Interviewer: The target is the phosphopantetheine attachment site from Noviherbaspirillum humi: MTTTADLDPGLLAQVGTLLVHVLGLQKDECALRAETPLLHHLPQLDSMGVMQLLTALEEQFGIAVDDSDISSATFETLGSLTAYVAAARQA

The starting nanobody, numbered sequentially along its chain, is: QVQLQESGGGLVQAGGSLRLSCKASGILVSRYIMTWYRQAPGKERELVALILVDGSAFTVDSVKGRFTISRDNVQNTVYLEMNNLKPEDTAVYYCNARHFKLGVQYWGQGTQVTVSS

Designer: All structures and binding outcomes here are computed predictions, not measurements.

Interviewer: What does T59→F/G103→R do for the binder?

Designer: Predicted affinity increases, making this the working design. In CDR3, arginine forms a salt bridge with target E58, where glycine has no steady contact. Position 59 in CDR2 keeps its backbone hydrogen bond with target S47, while binder D61 loses one to target D46. The charge pair plausibly helps, but either swap could contribute.

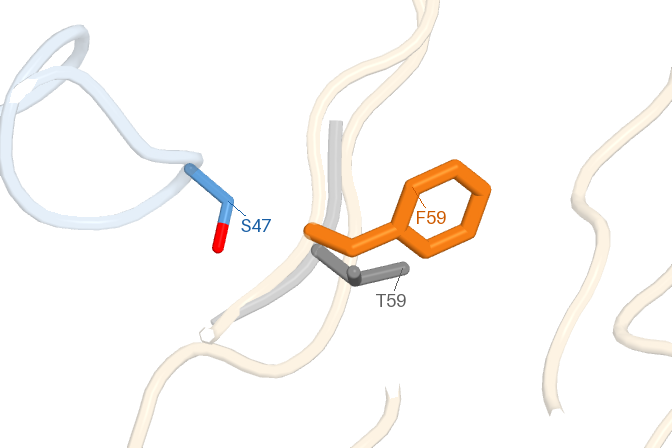
T59→F beside target S47, with the old side chain gray, the new one orange and target residues blue. The close-ups each come from a single predicted structure, whose polar contacts are dashed; the text goes by what most predictions agree on, which may be fewer bonds.

Interviewer: How about F58→L/K101→R?

Designer: It ranks far lower. Leucine still meets target L39, S47 and V50, but lacks phenylalanine's broad ring. In CDR3, arginine preserves the salt bridge with target D66 yet loses lysine's backbone hydrogen bond with target V65. Either difference could matter.

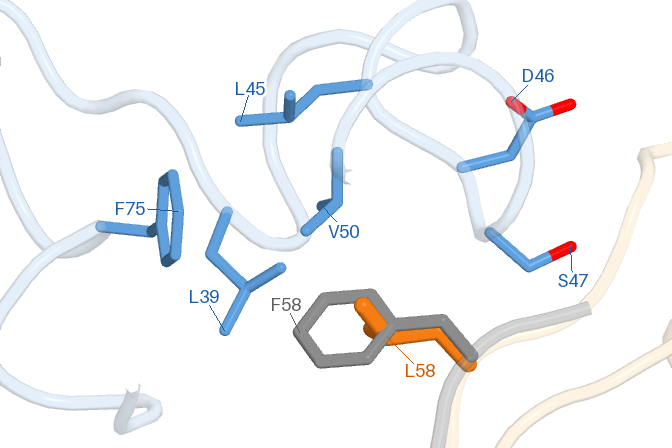
F58→L among target L39, S47, V50 and F75.

Interviewer: And F58→Y/F59→N, both in CDR2?

Designer: That is expected to hurt badly. Tyrosine touches the same target residues, and asparagine keeps the backbone bond to target S47, so the contacts don't explain it. Perhaps tyrosine's hydroxyl sits poorly near the target's nonpolar L39 and V50.

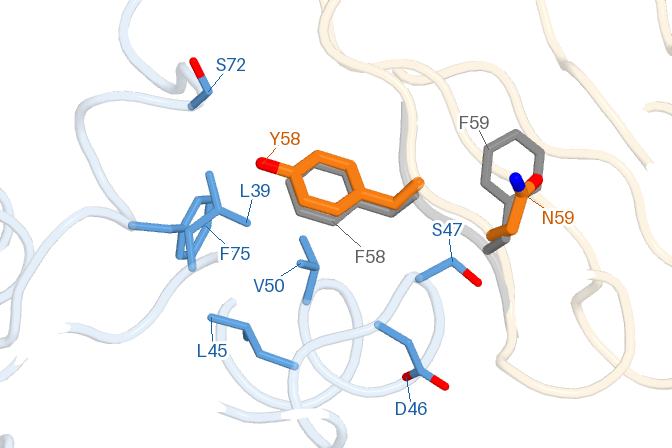
F58→Y/F59→N near target L39, D46, S47 and V50.

Interviewer: What happens with V53→A/F58→G?

Designer: The candidate underperforms severely in silico and cannot be reliably placed on the target. V53 normally rests against target D67, and F58 against target L39, S47 and V50. Trimming both probably removes too much packing surface.

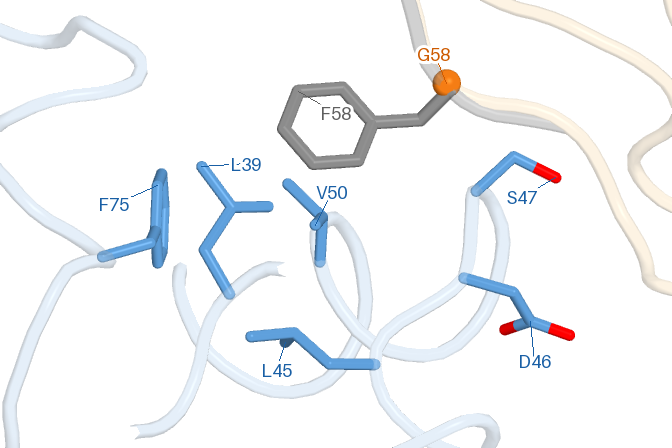
F58→G laid onto the earlier design's pose, near target L39, S47 and V50.

Interviewer: In CDR3, what about R98→K/H99→S?

Designer: It ranks higher and becomes the working design. Lysine lies against target M51 as arginine does. Serine keeps the hydrogen bond to target D67 without histidine's packing there. Slimmer side chains may fit more comfortably, though neither swap is assessed alone.

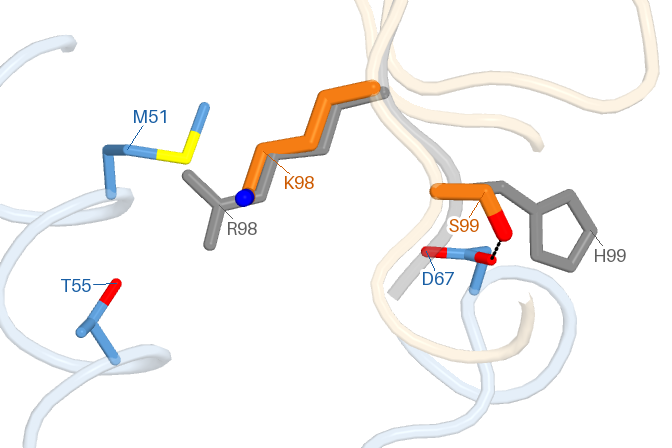
R98→K/H99→S with target M51, T55 and D67.

Interviewer: How does F58→Y/F59→Y fare?

Designer: Predicted affinity decreases. Both positions retain their contacts around target S47. Elsewhere, binder D54 gains a hydrogen bond to target S72's backbone, and binder L52 loses contact with target S71. The added hydroxyls may be costly to shield from water.

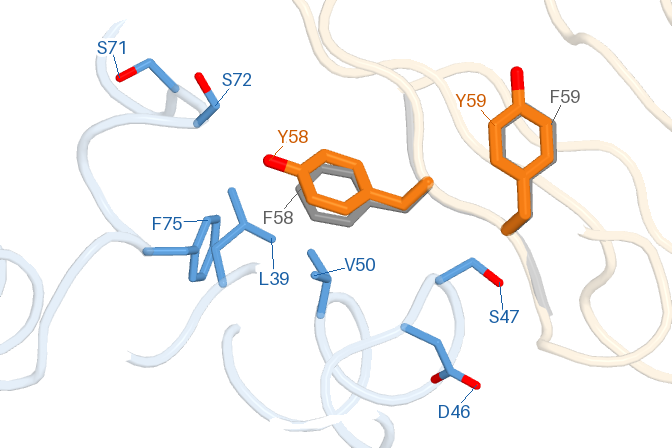
F58→Y/F59→Y near target L39, S47, V50 and S72.

Interviewer: And R31→W, in CDR1?

Designer: It is predicted to be harmless but brings no gain, so arginine stays. Either residue only grazes target D67, which probably explains why trading a charge for an aromatic ring matters so little.

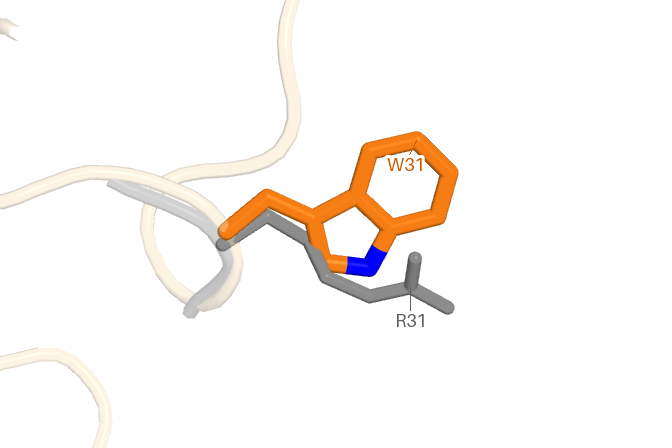
R31→W, with no target residue close enough to draw.

Interviewer: What comes of V53→I/F59→T?

Designer: The pair ranks lower. Isoleucine still touches target D67, threonine keeps the backbone bond with target S47, and binder L50 even gains contact with target M51. These contacts leave the decline unexplained.

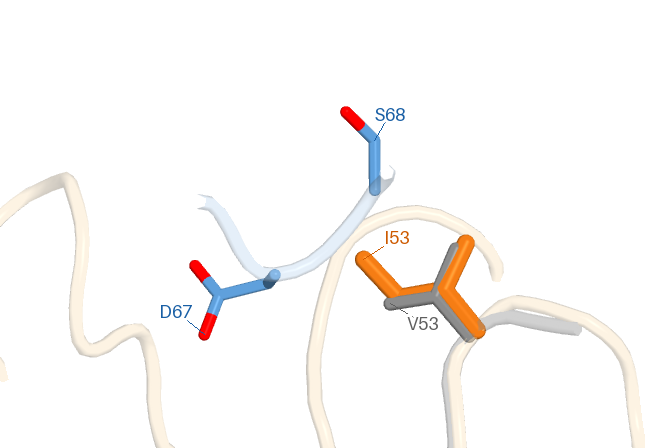
V53→I beside target D67 and S68.

Interviewer: What about F59→I/R103→W?

Designer: Predicted affinity decreases sharply. Tryptophan gives up the salt bridge with target E58 and finds no lasting partner. Position 59 loses its backbone bond with target S47, as does binder K101 with target V65. New contacts from binder V48, L50 and D61 apparently cannot compensate.

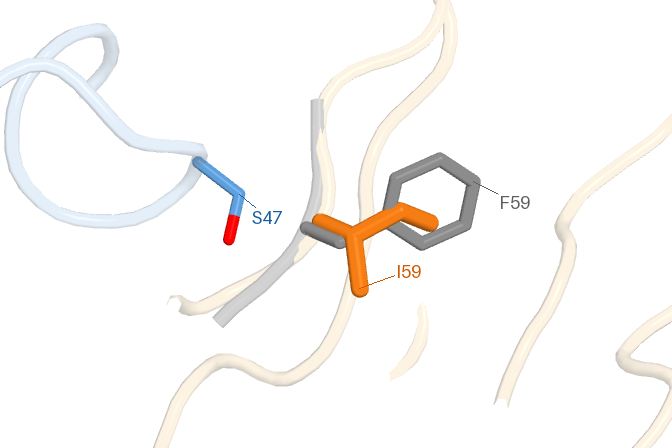
F59→I beside target S47.

Interviewer: Does D54→G in CDR2 change anything?

Designer: It ranks about the same, and aspartate stays. Glycine gives up the packing against target S71, suggesting that this contact contributes little.

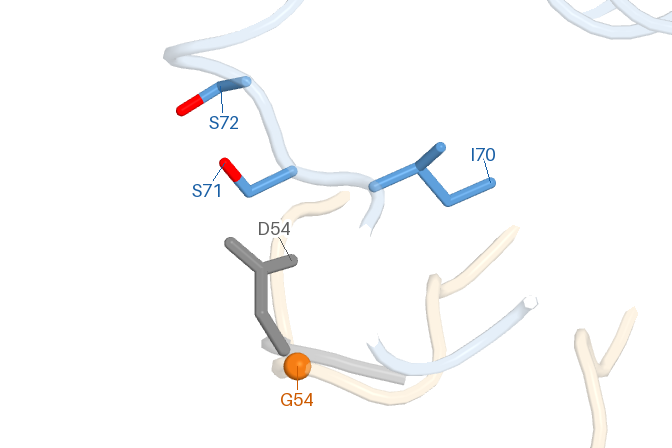
D54→G near target I70, S71 and S72.

Interviewer: And L52→F/F58→I?

Designer: This candidate underperforms in silico. Position 52 keeps target I70 and S71 and adds S72, while position 58 adds target D46 and S72. However, binder D54 and K101 stop packing against target S71 and D66, respectively. Touching more residues need not mean a closer fit.

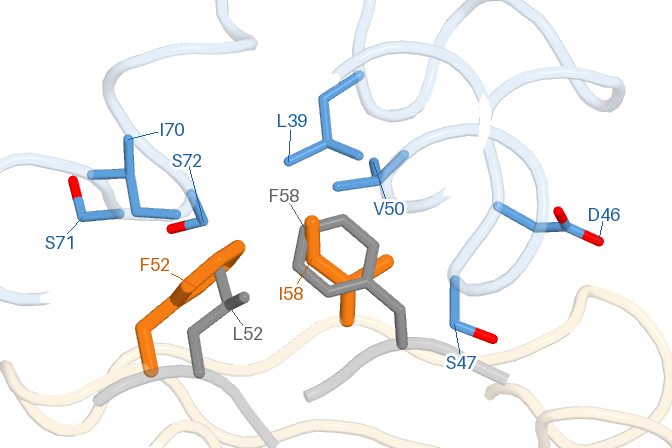
L52→F/F58→I among target L39, V50, I70, S71 and S72.

Interviewer: How does L50→F/F59→H compare?

Designer: It is predicted to be very harmful, and the binder shifts. Phenylalanine in CDR2 reaches target D46 as well as S47, but histidine loses the backbone bond with S47. Binder L47 and F58 also stop packing against that serine. The larger ring at 50 may crowd the area, though histidine could share the blame.

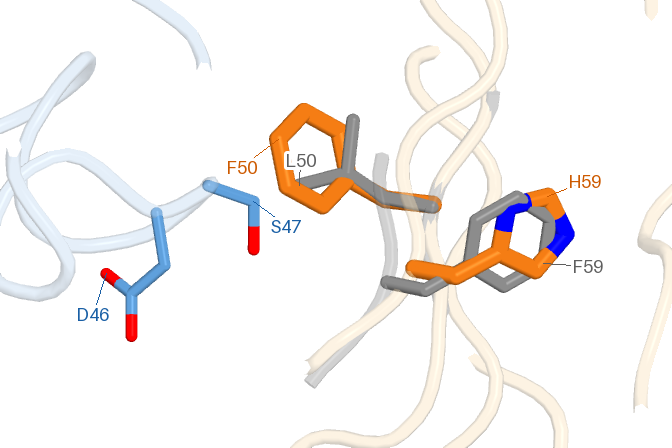
L50→F/F59→H near target D46 and S47, with the old binder laid onto the new pose.

Interviewer: What about V53→Y/S99→Y?

Designer: It ranks far lower, with no dependable bound arrangement. Valine and serine both meet target D67, through packing and a hydrogen bond respectively, so two bulky rings may simply lack room there.

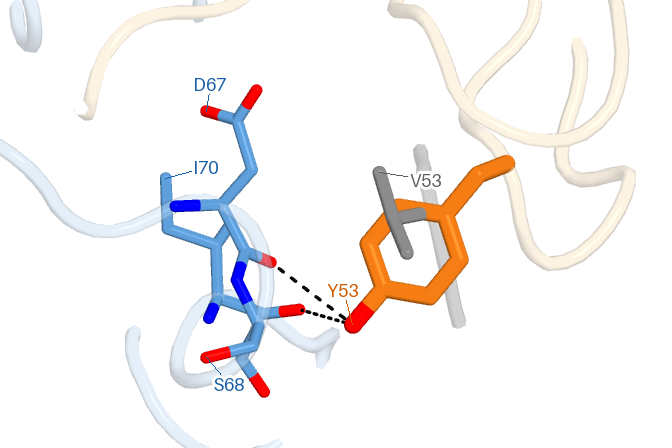
V53→Y near target D67, S68 and I70.

Interviewer: And S56→T, in CDR2?

Designer: That is expected to help, and it joins the working design. Serine hydrogen-bonds to target S72's backbone. Threonine instead packs against S72, while binder D54 bonds to that backbone. The extra methyl seems to add packing while a neighbor supplies the polar partner.

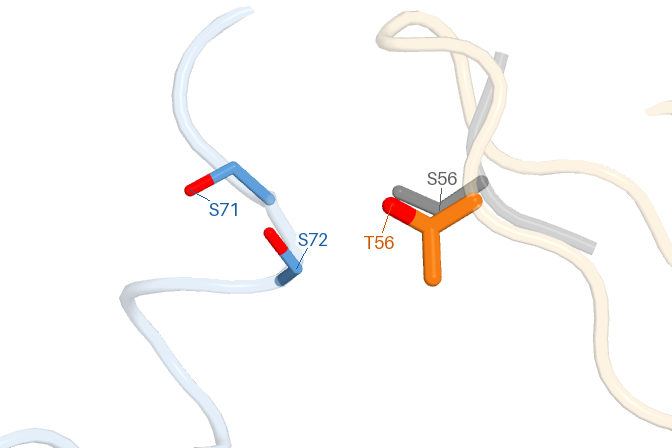
S56→T beside target S71 and S72.

Interviewer: What does T56→S/F59→T do?

Designer: Predicted affinity decreases. Serine only brushes target S72, and binder D54's bond there disappears. Position 59 keeps its backbone bond with target S47, although nearby contacts rearrange. Undoing T56 could account for the decline, so F59's own value remains uncertain.

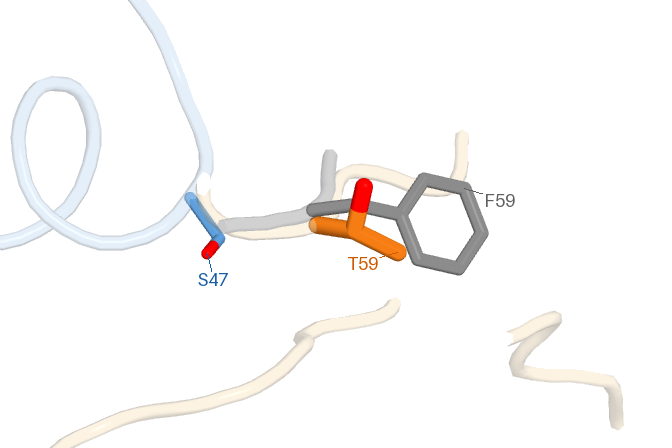
F59→T beside target S47.

Interviewer: And F58→I/K101→N?

Designer: It underperforms by a wide margin in silico. Isoleucine keeps phenylalanine's partners. Asparagine gains contacts with target D67 but loses the salt bridge with target D66 and the backbone bond with V65. Removing a positive charge beside two aspartates is probably costly, as losing the ring may be.

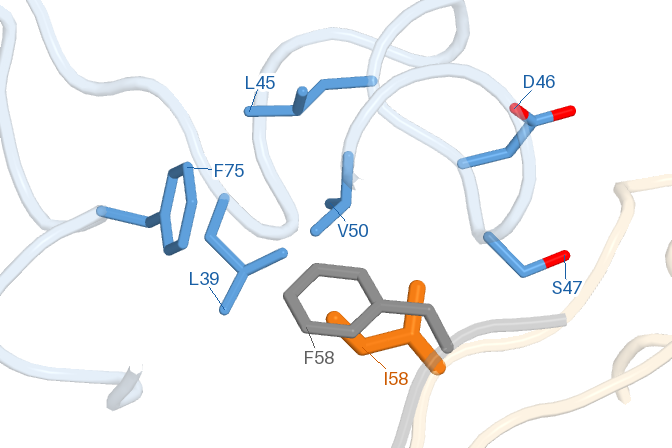
F58→I among target L39, D46, S47 and V50.

Interviewer: Which design is best overall?

Designer: The one carrying S56→T/T59→F/R98→K/H99→S/G103→R, which ranks far higher than the start and has a confidently predicted interface: QVQLQESGGGLVQAGGSLRLSCKASGILVSRYIMTWYRQAPGKERELVALILVDGTAFFVDSVKGRFTISRDNVQNTVYLEMNNLKPEDTAVYYCNAKSFKLRVQYWGQGTQVTVSS

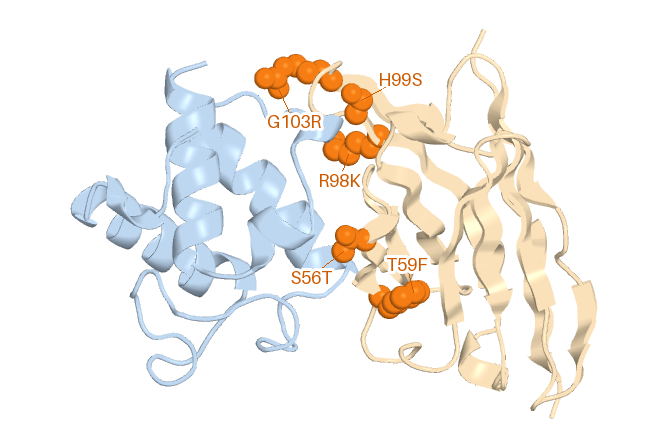
The final complex, target pale blue and binder pale orange, with side chains that differ from the start as orange spheres.

Interviewer: So what does this target want from a binder?

Designer: The predictions favor positive charges facing its acidic residues, with binder K101 at target D66 and R103 at target E58. Alongside, binder F100 covers target M51, L54 and V65, and framework L47 covers target M48 and M51, though neither position is varied. Binder K98 with a small, polar S99 is also favored.

In CDR2, they favor threonine at 56 against target S72, phenylalanine at 58 against target L39 and V50, and phenylalanine at 59, bonded through its backbone to target S47. Every candidate replacing either phenylalanine ranks lower, but always carries a second swap, so those preferences are inferred.

They disfavor bulky rings crowded around target D67, and swaps that disrupt the backbone bonds from binder 59 to target S47 or from binder 101 to target V65.